# Mutating a minibinder against a bacterial oxidoreductase

The target is a bacterial pyruvate/ketoisovalerate oxidoreductase catalytic domain-containing protein.

Target sequence: MNYDILTAGTGGQGVLTTGVFLAKIAILEKKQVTWLPSYGAEKRGGFSFCDVVISDEEIFSPMVETPDSIMVFDQRAYDNYKSKISEKTVVISNSSLTKIDSVCPGKVLEIPASDMAARLKFPRALNIIMTGAFMHASGVLEEKSAYSIIEEMMKGKDEEFLEKNILAYRAGIKAAKEIISGK

Starting binder: MRIVVRLWRDDDGDVELKVYLYPSEDDDDDEIDEFLDEVIDLLLDDNSDEERKEAKRKLKRQRRRARRRSRRRRRRRDDDDGPPAVVLRVRIR

Backbone model:
């Protein structure tokens, strides 16, 4: 198995954190992982992206040229990366901030993740919601593995904070399920 | 500059990582130092403050040493597209 992921957006949206989160889930499943974060996200508002490669075997090239999935957090991310989308590409878009061209060749899931985070009163939930949708749509990793990593990351935090992150993850999964089932 | 992080699980079940740095002549040292701090903070969030500080210091020191070597060798060498891999091995909790 080999799976190439691009994640992109703006500084402060949790783009780099998403890459680390995916890497930790993959490591829990005993995969090899590379994470290639963008340089230049030195300020909020800068373009932020990362490449994540997950494999059962040694990874020789950490750079993602033809992604299996792209996670776009805003319009600039989509505009910058849309040329990399092919018929195989699963596109997880934050539709609260992104409009996808009708000619996009990929399998597009439009997740209103920023609006969902606002309804949960948990704006830090954006990247977790996007990850939940990605996990369900791609199937590359087991959805249950993310719970262990969320619990590990929330160690020492209060129970309410842990519960909000779990709800955000499940909300992302549910949103992806509804799109895929035709609802 | 380009950063590559490899992560894996060792036989004891501990998560380990290697950080590879590919510096360029146009790098601004202060901007790079801030970025490396962010990278370490993200990767080692669950580690102790002391472990994070040590990783940051080691990574910055090794990058600067690699840059000095690259400047000197450019005069004499044609074989050095070679990556100045700064290998930082740290256990993630």
């Amino acid at each position: 198995m080999n799976y190439d992921i691009l994640t992109a957006g703006t500084g402060g949206q949790g783009v780099l954190t998403t890459g680390v989160f995916l890497a930790k889930i993959a490591i829990l499943e005993k995969k090899q992982v590379t994470w290639l974060p963008s340089y230049g996200a030195e300020k909020r508002g800068g373009f932020s992206f990362c490449d994540v490669v997950i494999s059962d075997e040694e990874i020789f090239s950490p750079m993602v040229e033809t992604p299996d999935s792209i996670m776009v957090f805003d319009q600039r991310a989509y505009d910058n990366y849309k040329s990399k989308i092919s018929e195989k590409t699963v596109v997880i878009s934050n539709s609260s901030l992104t409009k996808i061209d009708s000619v996009c060749p990929g399998k597009v899931l439009e997740i209103p993740a920023s609006d969902m985070a606002a309804r949960l009163k948990f704006p830090r939930a954006l990247n977790i919601i996007m990850t939940g949708a990605f996990m369900h749509a791609s199937g590359v990793l087991e959805e249950k593995s993310a719970y262990s990593i969320i619990e590990e990351m929330m160690k020492g935090k209060d129970e309410e904070f842990l519960e909000k992150n779990i709800l955000a993850y499940r909300a992302g999964i549910k949103a992806a399920k509804e799109i895929i089932s035709g609802k | 500059m380009r950063i590559v992080v490899r992560l894996w699980r060792d036989d004891d079940g501990d998560v380990e990582l290697k950080v590879y740095l590919y510096p360029s002549e146009d790098d601004d040292d202060d901007e790079i130092d801030e970025f490396l701090d962010e990278v370490i903070d993200l990767l080692l969030d669950d580690n102790s403050d002391e472990e994070r500080k040590e990783a940051k210091r080691k990574l910055k020191r090794q990058r600067r040493r690699a840059r000095r070597r690259s400047r000197r060798r450019r005069r004499r060498r044609d074989d050095d597209d070679g990556p100045p891999a700064v290998v930082l091995r740290v256990r993630i909790r």

All structures and effects on binding described here are computed predictions, not measurements.

## L7V

Binder L7, in the first strand, rests against target A23 and I27 and shares a backbone hydrogen bond with V33. If L7V were the only difference from the starting design, our incumbent, would binding remain the same?

Prediction: No, it would be expected to decrease, so L7 stays. Valine keeps the hydrogen bond and touches target I27 and V33, but seems too short to reach A23.

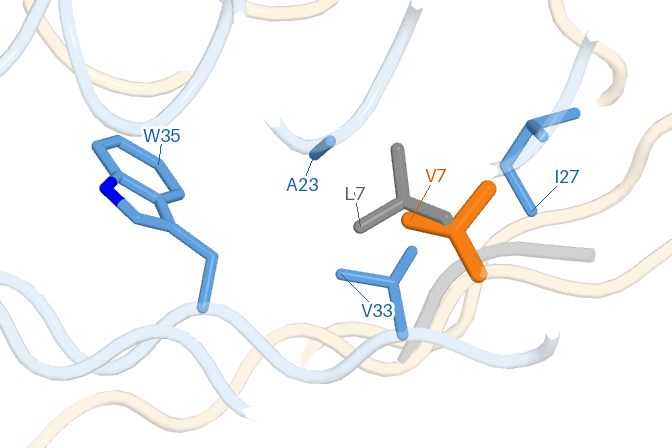
L7V, with the old side chain gray, the new one orange, and target A23, I27, V33 and W35 blue. Each close-up shows one of several predicted models, with close polar atoms joined by dashes; the discussion ignores those that don't recur across predictions.

## R2M and F35V

Binder strand residue R2 touches target L36, while F35, in the binder's first helix, covers target P37, S38 and Y39. True or false: R2M with F35V weakens binding.

Prediction: False; modelled binding barely shifts, and neither mutation is kept. Methionine touches target L36 and M63, while valine retains only Y39. Binder V39 loses target W35, and binder L42 loses target T17.

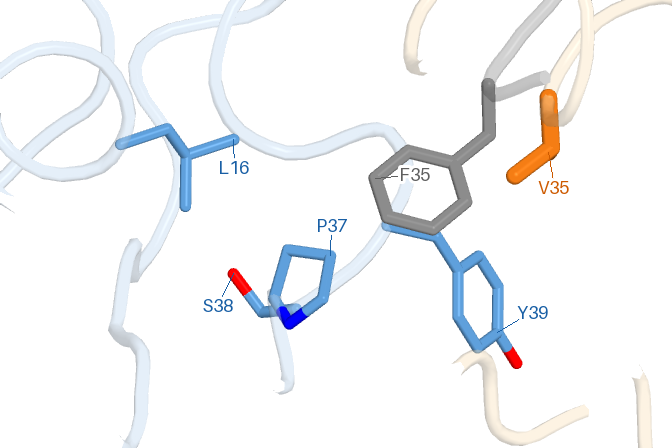
F35V beside target L16, P37, S38 and Y39.

## I32L

Binder I32, in the first helix, lies against target Y39. Does the I32L mutant bind more tightly than the incumbent?

Prediction: No, computed binding is essentially unchanged, and I32 stays. Leucine still meets target Y39 and adds a hydrogen bond to it through its backbone, without evident benefit.

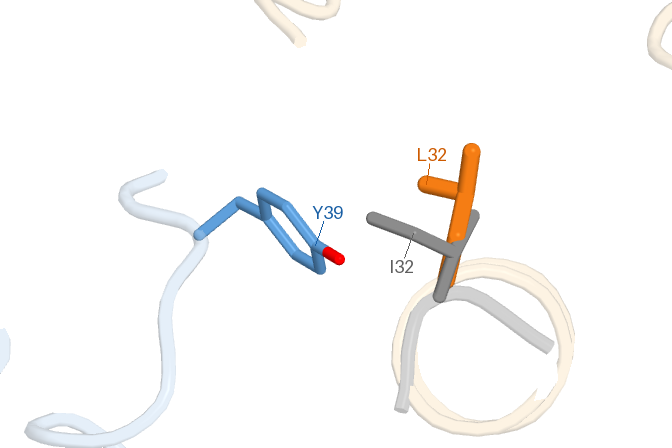
I32L beside target Y39.

## R6K and E31D

Binder strand residue R6 touches target T34 and hydrogen-bonds to the I59 backbone. Binder helix residue E31 hydrogen-bonds to target Y39. With only R6K and E31D changed, would binding remain the same?

Prediction: Yes, it would stay about the same, so the incumbent stands. Lysine keeps target T34 and forms a salt bridge with E58, while aspartate only grazes target Y39 and K43. The bridge may offset the lost hydrogen bonds.

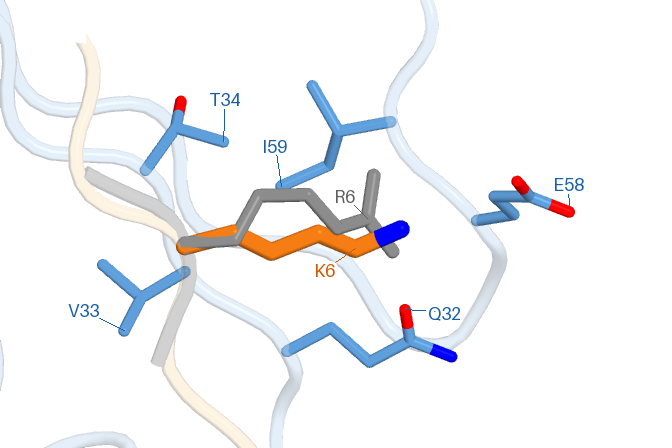
R6K near target T34, E58 and I59.

## W8E and V15F

Binder W8, in the first strand, brushes target I27 and Q32. Binder V15, in the second, sits against target I27. True or false: W8E with V15F weakens binding.

Prediction: True, modelled binding weakens, and both are discarded. Glutamate makes no lasting target contact, while phenylalanine still meets target I27. Losing tryptophan or crowding position 15 could be responsible, but neither mutation is tested alone.

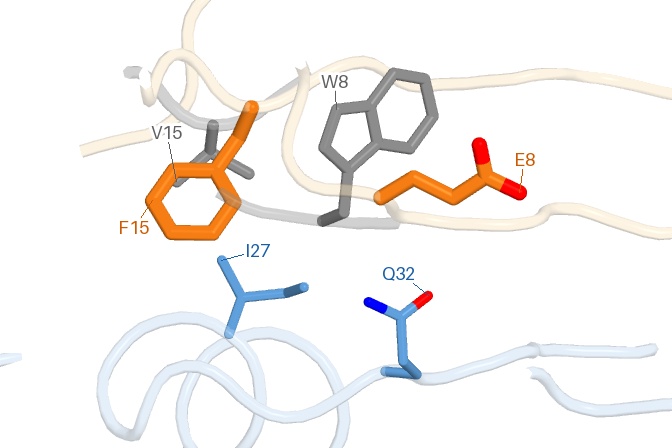
V15F and W8E near target I27 and Q32.

## R2K

Binder R2 lies along target L36. Does the R2K mutant bind more tightly than the incumbent?

Prediction: No, expected binding hardly changes, so R2 remains. Lysine also touches target L36, suggesting that either long side chain supplies enough hydrocarbon surface.

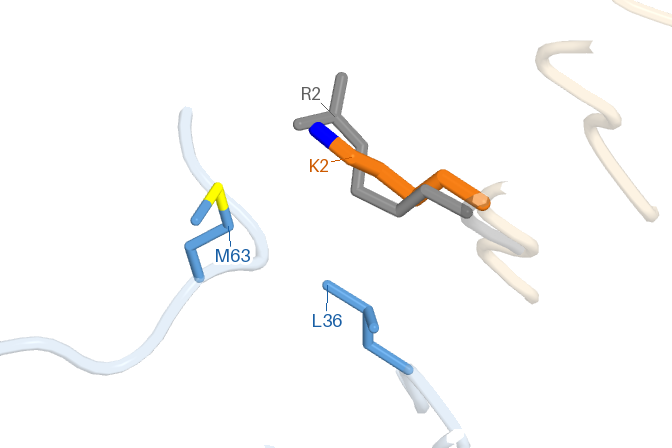
R2K near target L36 and M63.

## F35V

The ring of binder F35 spans target P37, S38 and Y39. If F35V were the only difference from the incumbent, would binding remain the same?

Prediction: Yes, roughly the same, and F35 stays. Valine reaches only target Y39. Binder V39 and L42 again lose target W35 and T17, respectively, while binder R6 settles against target I59. The contacts do not explain why these losses cost so little.

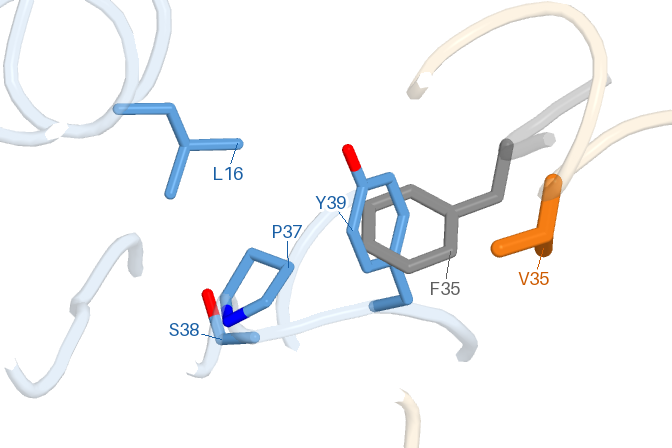
F35V with target L16, P37, S38 and Y39.

## R6K and E38Q

Binder R6 contacts target T34 and the I59 backbone, while binder helix residue E38 skims target L16. True or false: R6K with E38Q weakens binding.

Prediction: False; computed binding barely moves, and neither is adopted. Lysine retains only target T34, and glutamine lightly brushes target L16 and E42. The hydrogen bond to I59 appears dispensable.

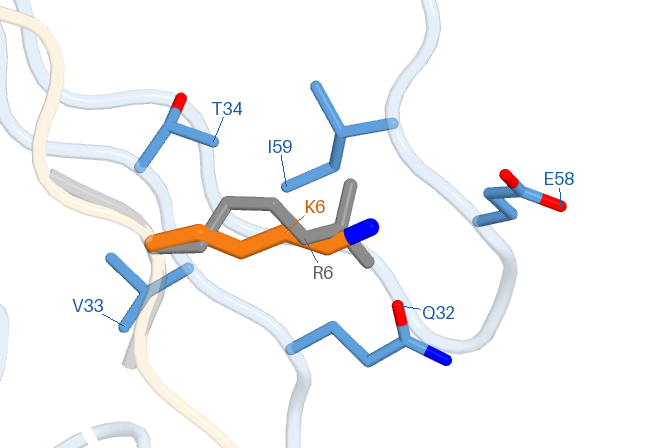
R6K with target Q32, T34, E58 and I59.

## E38D

Binder E38 scarcely reaches target L16. Does the E38D mutant bind more tightly than the incumbent?

Prediction: No, modelled binding is essentially unchanged, and E38 stays. Aspartate forms a salt bridge with target K43, whose benefit may be cancelled by the cost of stripping water from both charges.

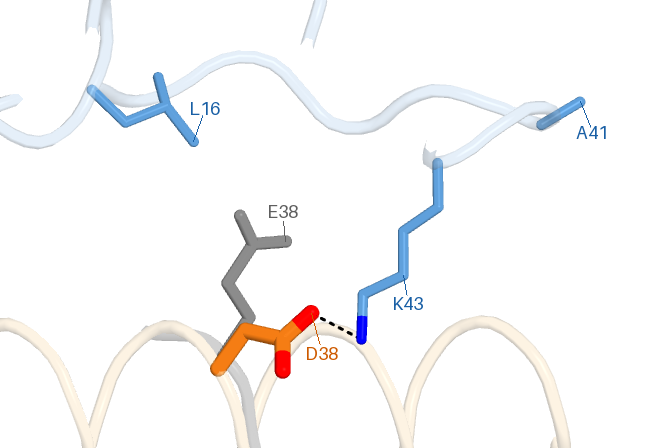
E38D near target L16, A41 and K43.

## I32V

Binder I32 leans on target Y39. If I32V were the only difference from the incumbent, would binding remain the same?

Prediction: No, it would be expected to increase, and this mutant becomes the incumbent. Valine touches the same tyrosine. Being smaller than isoleucine or leucine, it may let the helix sit more comfortably against this target loop.

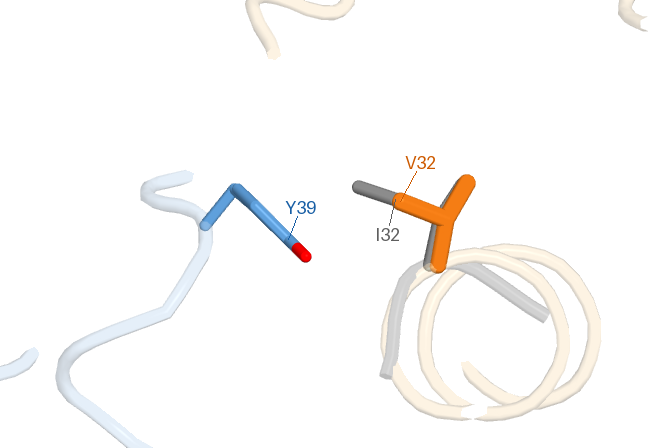
I32V beside target Y39.

## F35V in the V32 background

Binder F35, now a helical turn from V32, still covers target P37, S38 and Y39. True or false: F35V makes this incumbent a weaker binder.

Prediction: True, computed binding weakens, so F35 is retained. The new valine touches only target Y39. Binder M1 and V32 lose that tyrosine, and binder I3 loses target P37, although binder V39 and L43 gain target Y39 and V20, respectively. F35V is tolerated alongside I32, so shrinking both positions may leave too little bulk against the loop.

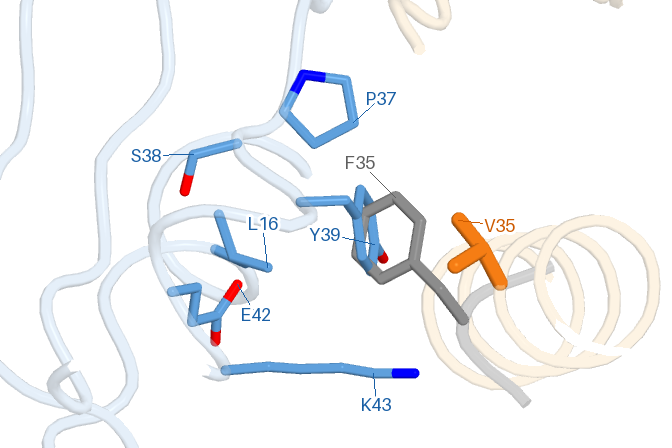
F35V near target P37, S38, Y39, E42 and K43.

## M1L and I3F

Binder M1, at the chain's tip, touches target Y39, and binder strand residue I3 touches target P37. Does the mutant with M1L and I3F bind more tightly than the incumbent?

Prediction: No; modelled binding is weaker, and both are dropped. Each position keeps its partner, but binder L42 loses target W35. The bulkier ring might displace the helix, though M1L could also contribute.

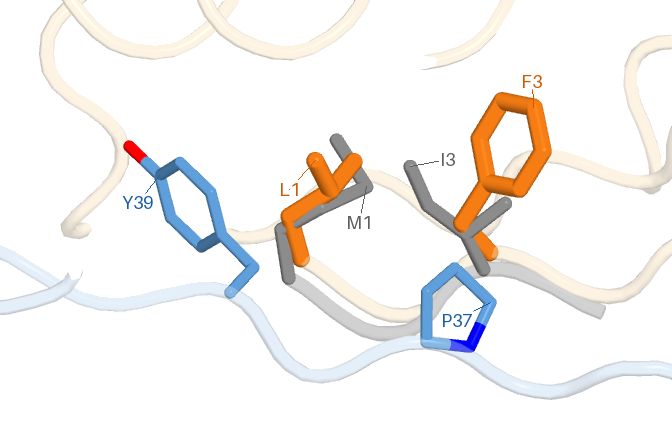
I3F and M1L beside target P37 and Y39.

## E31D

In the incumbent, binder E31 rests against target K43 and forms a salt bridge with R44. If E31D were the only difference, would binding remain the same?

Prediction: Yes, about the same, so E31 stays. Aspartate touches target Y39 and pairs with target K43, but approaches the target's negatively charged E42. Attraction and repulsion may roughly balance.

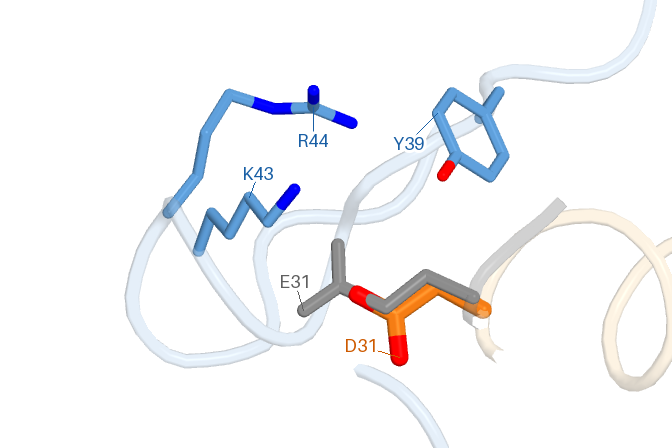
E31D near target Y39, K43 and R44.

## I3F and R6L

Binder I3 and R6 lie against target P37 and T34, respectively. True or false: I3F with R6L weakens binding.

Prediction: True, expected binding becomes far weaker, and the incumbent stands. Phenylalanine only grazes target L36, and leucine hardly reaches target V33 and T34. Binder M1 and V4 lose target Y39 and L36, respectively, although binder L43 gains target V20. The first strand seems to loosen, but neither mutation can be blamed alone.

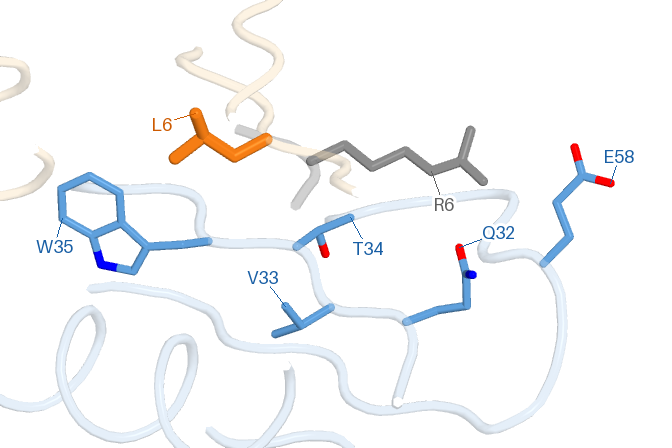
R6L near target Q32, V33, T34 and W35.

## I3L and R63F

Binder I3 touches target P37, while R63, in the binder's second helix, has no persistent target contact. Does the mutant with I3L and R63F bind more tightly than the incumbent?

Prediction: Yes, it is modelled to bind more tightly, and both mutations are kept. Leucine still meets target P37, and phenylalanine finds no stable target partner. Binder E31 gains a salt bridge with target K43, while binder E34 nears the like-charged target E42. Leucine may fit better, or F63 may influence the fold; their effects cannot be separated.

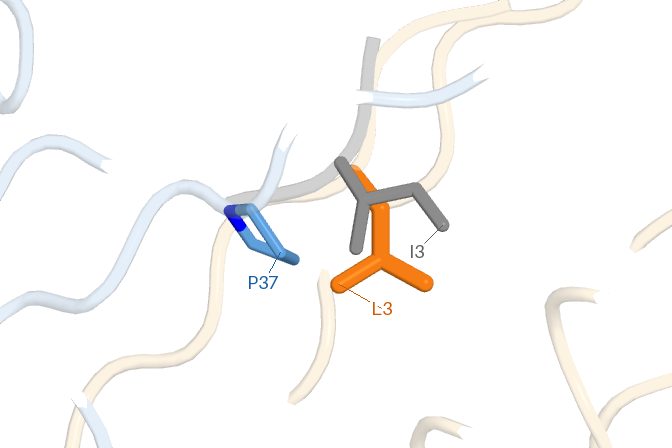
I3L beside target P37.

## What does this target want from a binder?

The best design carries I3L, I32V and R63F. It is predicted to bind better than the start, with a confidently modelled interface.

Final binder: MRLVVRLWRDDDGDVELKVYLYPSEDDDDDEVDEFLDEVIDLLLDDNSDEERKEAKRKLKRQFRRARRRSRRRRRRRDDDDGPPAVVLRVRIR

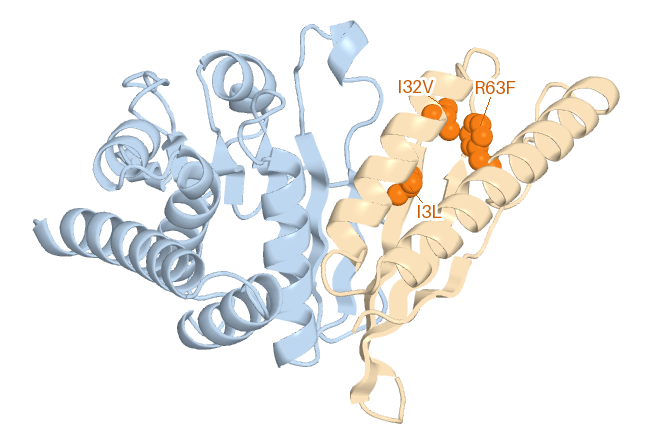
The final complex, with the target pale blue, the binder pale orange and the side chains changed by I3L, I32V and R63F as orange spheres.

The predictions favor a binder strand that pairs with the target's, with backbone hydrogen bonds from binder V5 and L7 to target W35 and V33. Nonpolar side chains surround this seam: binder L3 meets target P37, binder V4 meets target L36 and P62, and binder L7 and V15 meet target I27.

On the binder helix, they favor a small V32 with an aromatic F35 against the target loop from P37 to Y39. Binder L42 and L43, never mutated here, cover target L16, T17, V20 and W35.

They disfavor shortening binder L7 to valine, placing valine at both 32 and 35, combining W8E with V15F, and combining I3F with M1L or especially R6L. Conservative polar swaps at binder positions 2, 6, 31 and 38 leave predicted binding about the same, even when they create salt bridges.